The target was a hotdog fold thioesterase from Bacteroidota: MSSIWKNKFTKETFDSICKSTLAEHLEIELVEVGEDYLKLKMPINEKTKQPMGLLHGGASLALSESAGSIASAMCVDNPFNQQPVGVEINGNHLRSATSGYANSVTKPIKIGRTLHVWNTEIFDDEGRLLCTSRLTIMIVKN

The starting antibody Fv, with heavy (HC) and light (LC) chains each numbered sequentially: VH: QVQLQQPGAELVQPGTSVRLSCKASGYNLTRYDIHWVKQRPGQGLEWIGEIDPLNGNTNYNEKFKTKATLTVDKSSSTAYMQLSSLTSEDSAVYYCTREDSSDGSYLYWGQGTLVTVSA VL: DIQMTQSPASLSASVGETVTITCRASGNNDDDFAWYQQKQGKSPQLLVYNTDTLADGVPSRFSGSESGTQYSLKINSLQPEDFGSYYCQHDSDTSTTFGSGTKLELK

Modelled complex:
Amino acid sequence: MSSIWKNKFTKETFDSICKSTLAEHLEIELVEVGEDYLKLKMPINEKTKQPMGLLHGGASLALSESAGSIASAMCVDNPFNQQPVGVEINGNHLRSATSGYANSVTKPIKIGRTLHVWNTEIFDDEGRLLCTSRLTIMIVKN
Amino acid sequence: QVQLQQPGAELVQPGTSVRLSCKASGYNLTRYDIHWVKQRPGQGLEWIGEIDPLNGNTNYNEKFKTKATLTVDKSSSTAYMQLSSLTSEDSAVYYCTREDSSDGSYLYWGQGTLVTVSA
Amino acid sequence: DIQMTQSPASLSASVGETVTITCRASGNNDDDFAWYQQKQGKSPQLLVYNTDTLADGVPSRFSGSESGTQYSLKINSLQPEDFGSYYCQHDSDTSTTFGSGTKLELK
Repeated sequence: MSSIWKNKFTKETFDSICKSTLAEHLEIELVEVGEDYLKLKMPINEKTKQPMGLLHGGASLALSESAGSIASAMCVDNPFNQQPVGVEINGNHLRSATSGYANSVTKPIKIGRTLHVWNTEIFDDEGRLLCTSRLTIMIVKN
Repeated sequence: QVQLQQPGAELVQPGTSVRLSCKASGYNLTRYDIHWVKQRPGQGLEWIGEIDPLNGNTNYNEKFKTKATLTVDKSSSTAYMQLSSLTSEDSAVYYCTREDSSDGSYLYWGQGTLVTVSA
Repeated sequence: DIQMTQSPASLSASVGETVTITCRASGNNDDDFAWYQQKQGKSPQLLVYNTDTLADGVPSRFSGSESGTQYSLKINSLQPEDFGSYYCQHDSDTSTTFGSGTKLELK
């Protein structure tokens, strides 16, 4: 299996990109850059819960949006010249969670010249599916 | 490793049709666009068209719009190009290639199929 | 449609020389530009994309550049394996156009 990435990010690069952004605030962390997938995690805590103490569906989609945007940035030569911009995200929230981590796995559906489409599945620490989502990214040239 | 496999040669009669195959391996065919390129002996490269294997949408060079038909069989991971109403002008090597990035370049190429149209 | 004028059509050079191949595109735009090498009897191979970015494994003696509508491929200190044909490519949202080619031959 060949790599889909033009430039794989290290944890240091990921942390630098996320500094002073929503992803840092939600404590989203890089877990692994595989050959055709990206894994992140986000803690289930007071910042990511909804009023009933469950993982907020919007926080799950923020994790998915972050994962797909980073994946697209790794698929282009220069993300400052070829900027990934979110167009649409949808998701189905299939299971609640109250603690531990939301663990995302992001894989490409399409890596086109102007549009990337990413599938992200989010699992609890026991491997149970919490959310499935699709993100459409437009690559905007500057 | 990404590979695009094409048969080496096709000998065909004028006025008939031929369907050229391009079998993708080492990646998911639907993730990237497939392009087709013609090269006559001793000549340069000519873009024929492209297909999005995810949904079957095509875009053709106007010169080839009535000559070539691009299709995909997702289940066999194979792209096809049908050439119709063959003449000697269609004798050429035909390459399939994969659009490898958002920059429109072609990193992976098939080895090409030599089509010979003989009387 | 974008017209591509590639020059020269053929070029003779010795090992160790530096050569430059050019393509002129009609009109200006933000479209992608690439260079390919093709050896006799083989498929084209990507050398440069995005005007000046070397594909993986391409030696640093190759470089791409642009000035206005003119795009250049420069090969410093030619090696025996560099002889063959070279093609530029202009890619837009709706079409792709290749240059007519330059045959680089050993002098």

Every structure and binding effect here was predicted by computation, and none was measured.

## Mutant 1

Relative to the starting design, LC D32→Y left the predicted association about the same. The aspartate in CDR-L1 had formed a salt bridge with the target's K141. (Residues without an HC or LC label belong to the target.) Tyrosine lay against that lysine and hydrogen-bonded to Q82, while contacts around R113 were reshuffled. Gains and losses apparently balanced, and the starting design stayed.

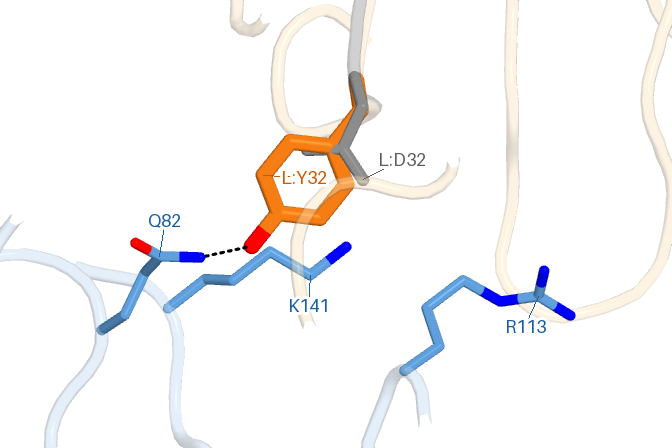
LC D32→Y near Q82, R113 and K141, with the old side chain gray, the new one orange and target residues blue. Dashes in these pictures mark polar contacts in a single prediction; the text follows the consensus of the predictions, so the two can differ.

## Mutant 2

Think of HC R31→W with HC S101→G as a predicted upgrade to binding. In CDR-H1, tryptophan gave up arginine's salt bridge to D36, but spread against I4, D36 and P108 and kept the backbone hydrogen bonds. In CDR-H3, serine had only grazed the target, whereas glycine made a backbone-to-backbone hydrogen bond with R113. Either a broad ring or a more flexible loop could have helped. This became the best design so far.

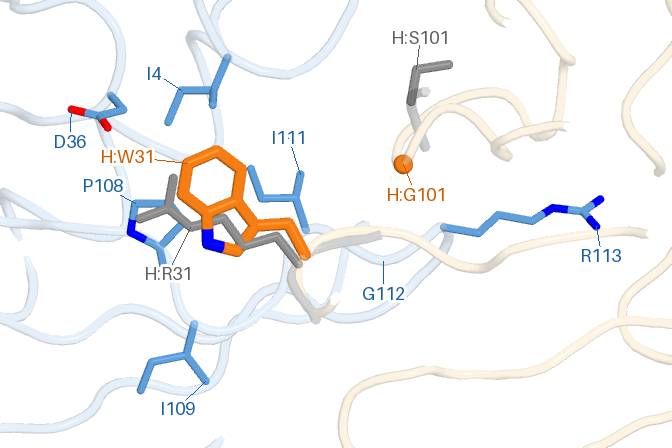
HC R31→W and HC S101→G with I4, D36, P108, I111 and R113.

## Mutant 3

Following HC T30→R, the binder was expected to hold the target less tightly. Both side chains only brushed I109 and K110, so the local contacts did not explain the drop. Farther off, LC D32 lost a salt bridge with R113. Threonine stayed.

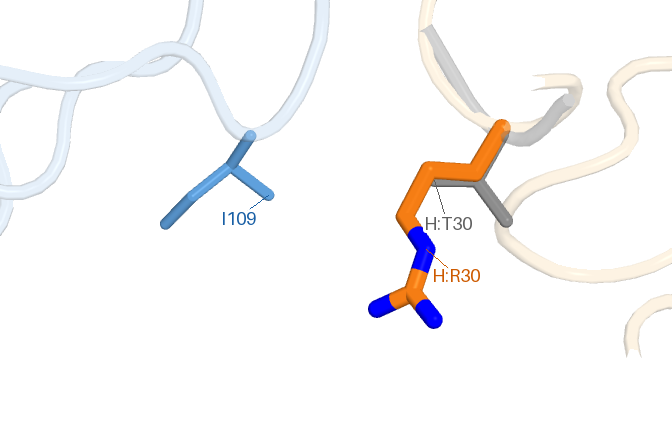
HC T30→R beside I109.

## Mutant 4

Relative to the best design so far, LC D93→E hardly altered the modelled association. The longer acid in CDR-L3 rested against R113, which aspartate had only skimmed, but it formed no salt bridge. It was not kept.

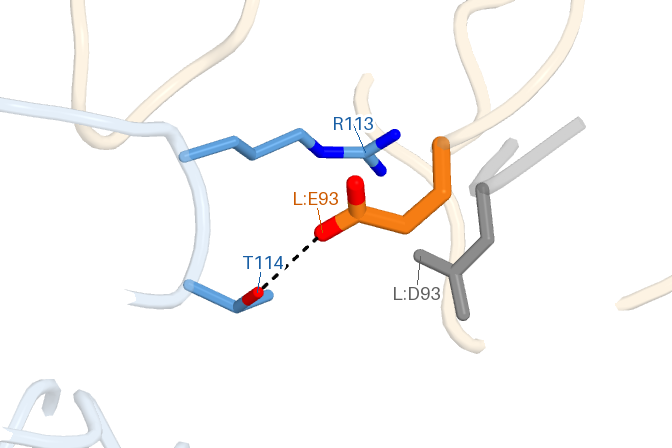
LC D93→E beside R113 and T114.

## Mutant 5

LC D93→N amounted to a neutral mutation for predicted binding. The uncharged amide remained on the fringe of R113 and T114. With neither length nor charge making much difference, this position seemed tolerant, and aspartate stayed.

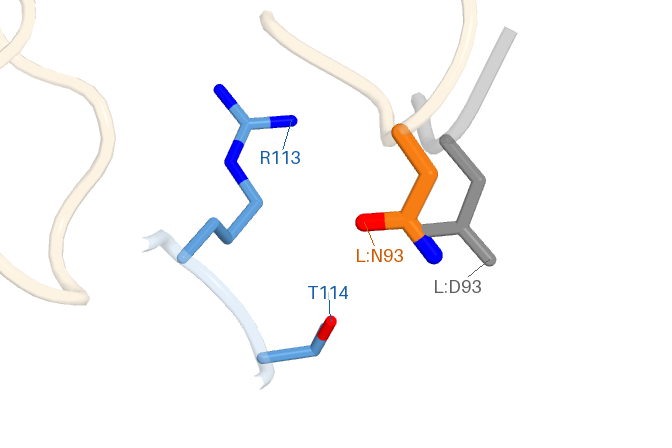
LC D93→N beside R113 and T114.

## Mutant 6

After LC Y49→N and LC T53→D, the binder was predicted to hold on about as tightly as before. At framework position 49, asparagine preserved the hydrogen bond to D77 but lost the ring's packing. The new CDR-L2 aspartate put a like charge near D77. New hydrogen bonds from CDR-H3 may have offset these costs and other lost contacts. Neither mutation was retained.

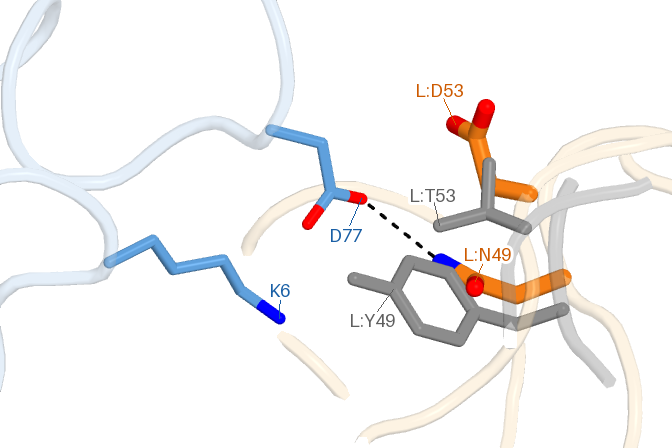
LC Y49→N and LC T53→D with K6 and D77.

## Mutant 7

Compared with the best design so far, HC Y32→Q with HC G101→E greatly weakened the predicted association. Glutamine replaced aromatic packing on I111 with a hydrogen bond to its backbone. Glutamate lay against K6, and both glycine's bond to R113 and the salt bridge from HC D103 to K6 disappeared. Poorer hydrophobic cover or a disturbed loop could have been responsible, and both mutations were dropped.

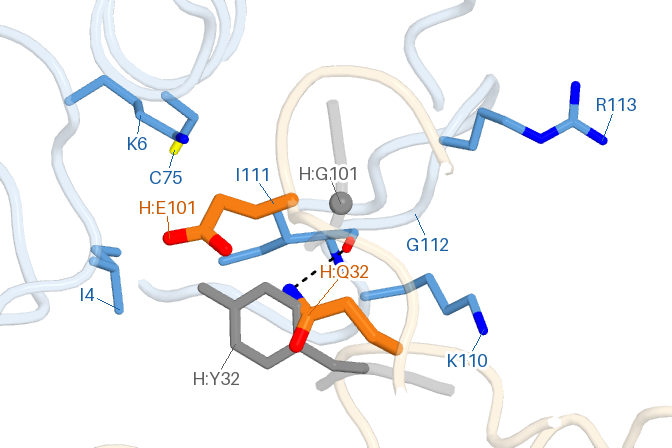
HC Y32→Q and HC G101→E with K6, I111 and R113.

## Mutant 8

HC D100→G with HC G101→Y was a downgrade to computed binding. Removing the aspartate removed its salt bridge with K6. Tyrosine, like glutamate before it, leaned on K6, and again the backbone bond to R113 and the HC D103 salt bridge went. That hinted that position 101 favored a small residue, though neither larger one was tested alone. The pair was set aside.

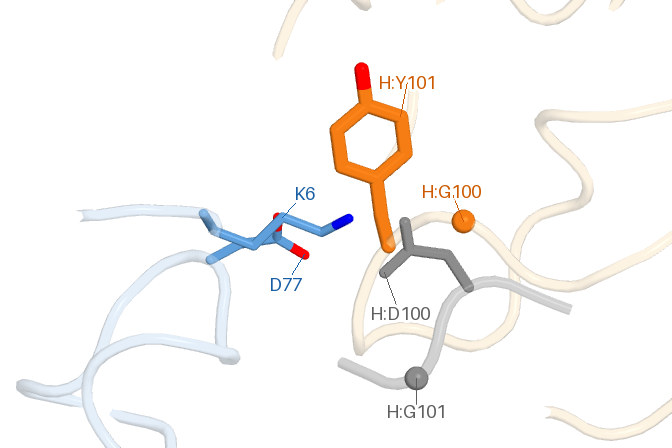
HC D100→G and HC G101→Y with K6 and D77, the old binder laid onto the new pose.

## Mutant 9

Following LC D91→S, the binder was predicted to grip the target more tightly. This CDR-L3 position kept its backbone hydrogen bond to R113 and exchanged a salt bridge for a hydroxyl hydrogen bond, while LC Y49 lost its hydrogen bond to D77. Why would giving up a charge help? Other binder acids already surrounded R113, so a small neutral partner may have eased repulsion and cost less to strip of water. This became the best design so far.

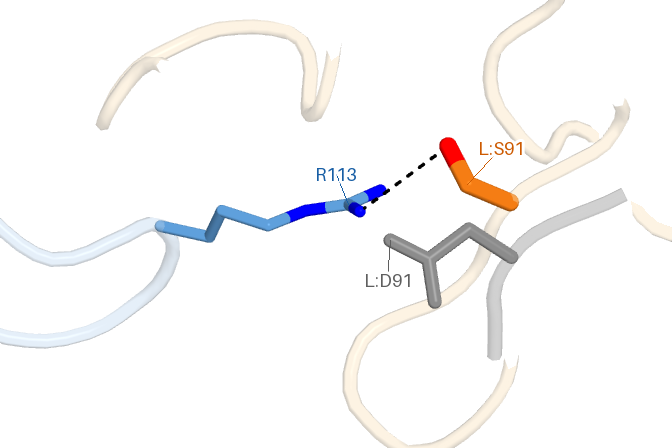
LC D91→S beside R113.

## Mutant 10

Against that design, HC D33→T weakened the modelled association. Here too a salt bridge became a hydrogen bond, this time from CDR-H1 to K110. That lysine apparently benefited from a fully charged partner at this position, so aspartate stayed.

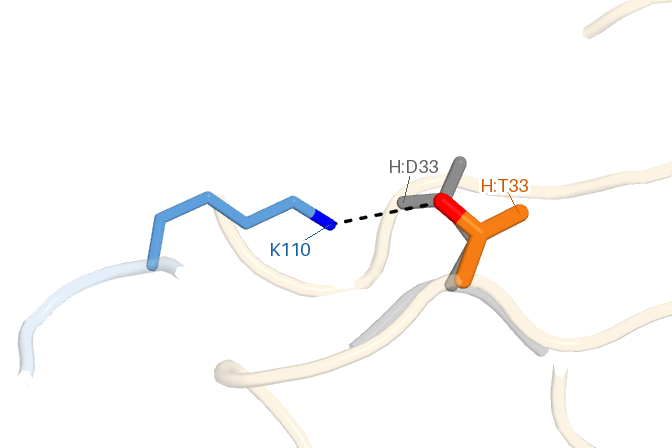
HC D33→T beside K110.

## Mutant 11

Think of LC S91→Y with LC S92→N as a predicted downgrade. Both serines had hydrogen-bonded to R113. Tyrosine found no lasting contact, and asparagine only grazed the arginine. R113 gained a salt bridge with HC E50 but lost those with LC D32 and LC D93. The larger side chains may have fitted poorly around it, and the serines were retained.

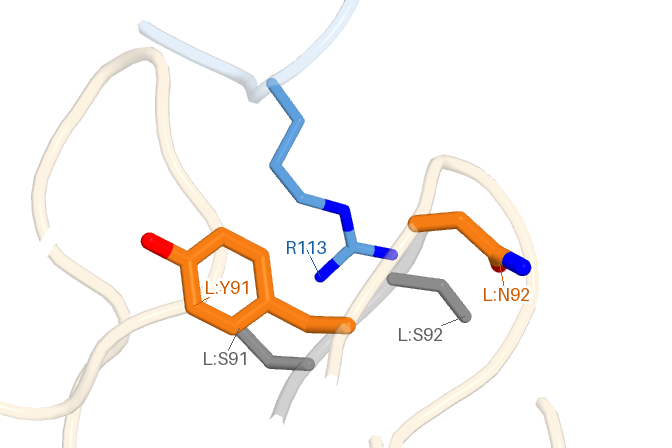
LC S91→Y and LC S92→N beside R113.

## Mutant 12

With HC W31→Y, the binder was expected to bind less tightly. Tyrosine still covered I4, D36 and P108 and added a hydrogen bond to D36, but it lost the packing on I109 and the bond to the P108 backbone. HC E99 also lost its salt bridge with R113. Tryptophan's larger ring seemed to suit this mostly nonpolar patch better, and it stayed.

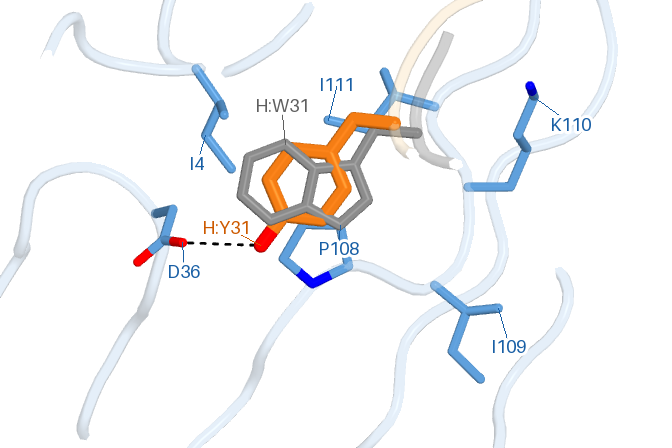
HC W31→Y with I4, D36, P108 and I109.

## Mutant 13

Relative to the best design so far, HC T30→Q with HC S102→Y sharply weakened the predicted association. Threonine by now hydrogen-bonded to the I109 backbone, and glutamine did not. In CDR-H3, serine had nestled against V76 and hydrogen-bonded to D77 and Q82. Tyrosine offered only packing on V76 and Q82, probably a poor trade at so polar a spot. The mutations shared the blame, and neither was kept.

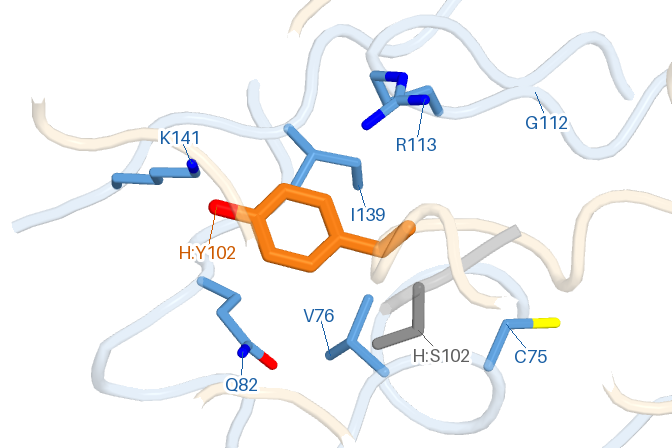
HC S102→Y with V76, Q82 and K141.

## Mutant 14

HC N57→E with HC D103→N counted as an upgrade to modelled binding. Position 57, in CDR-H2, made no stable contact before or after. At 103, aspartate now sat close to the like-charged D77, and asparagine turned that repulsion into a hydrogen bond. This was the more visible explanation, although the pair was never separated. LC S92 lost its backbone bond to R113, yet this became the best design so far.

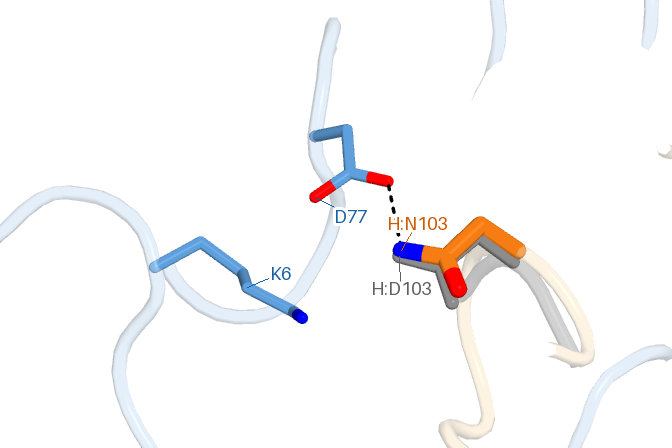
HC D103→N with K6 and D77.

## Mutant 15

Following HC W31→Y and HC S102→G, the binder was predicted to hold the target far less tightly. Tyrosine again failed to pack on I109. Glycine made backbone bonds to Q82 and K141, but lost serine's contacts with V76 and D77. Tyrosine alone had cost less in an earlier design, suggesting that losing the hydroxyl at 102 added to the damage. Both were discarded.

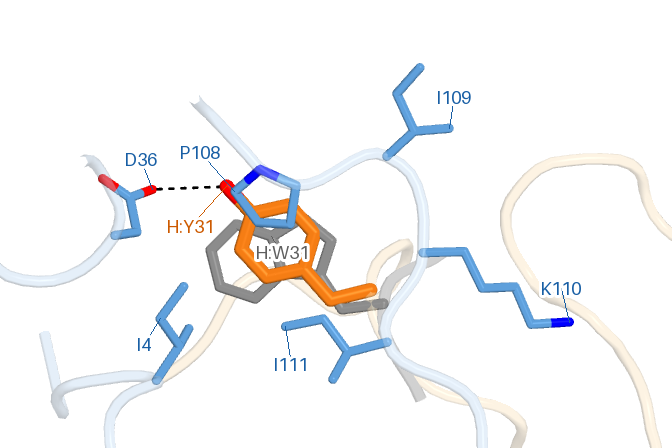
HC W31→Y with I4, D36, P108 and I109.

## Mutant 16

Compared with the best design so far, HC T30→R with HC G104→Y greatly weakened the computed association. Arginine lost threonine's bond to the I109 backbone. In CDR-H3, tyrosine pressed against R113, which glycine had scarcely reached, and LC D32 lost its salt bridge there. The ring may have crowded the site, but that salt bridge had also vanished with HC T30→R alone. Neither mutation was kept.

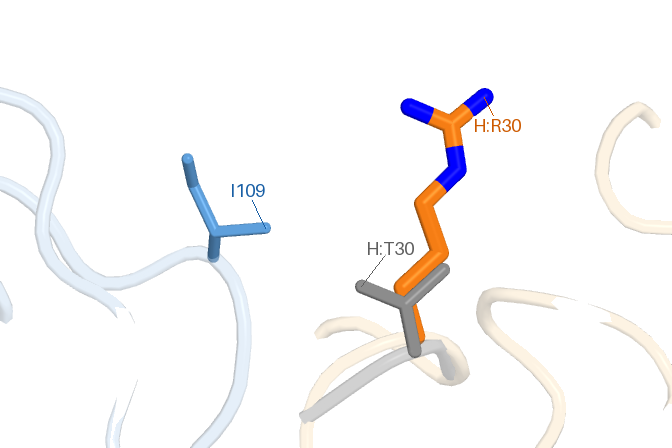
HC T30→R beside I109.

## What the predictions favored

The best design overall was mutant 14, predicted to bind far better than the start. It carried HC R31→W, HC N57→E, HC S101→G, HC D103→N and LC D91→S.

Its sequence was: VH: QVQLQQPGAELVQPGTSVRLSCKASGYNLTWYDIHWVKQRPGQGLEWIGEIDPLNGETNYNEKFKTKATLTVDKSSSTAYMQLSSLTSEDSAVYYCTREDGSNGSYLYWGQGTLVTVSA VL: DIQMTQSPASLSASVGETVTITCRASGNNDDDFAWYQQKQGKSPQLLVYNTDTLADGVPSRFSGSESGTQYSLKINSLQPEDFGSYYCQHSSDTSTTFGSGTKLELK

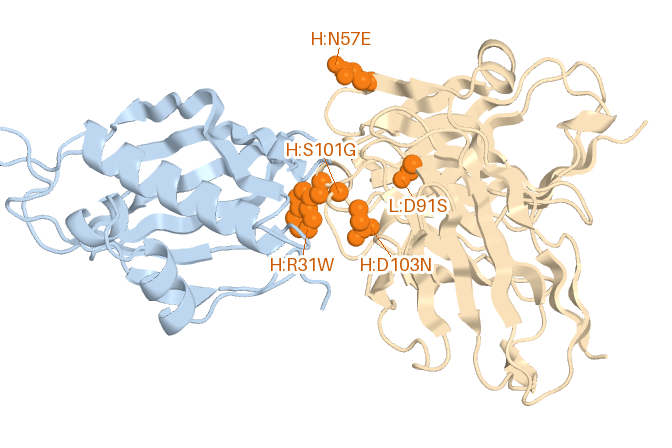
The final complex, with the target pale blue, the binder pale orange and side chains that differ from the start as orange spheres.

So what did this target want? Over I4, P108, I109 and I111, the predictions favored aromatic cover from HC W31 and HC Y32, with a short threonine at HC 30 bonding to the strand's backbone. Acids met the target's positive charges: HC D33 and HC D52 at K110, HC D100 at K6, HC E99 and LC D93 at R113, and LC D32 at R113 and K141.

More charge was not always better. Small, neutral hydrogen-bonding side chains were favored at LC 91 beside R113, and at HC 102 and probably HC 103 around D77 and Q82. The things to avoid were a smaller ring at HC 31, removing the charge at HC 33 and long side chains at HC 30. Judging from paired mutations only, the predictions also disfavored losing the serine at HC 102 and adding bulk at HC 101, HC 104 or LC 91 and 92.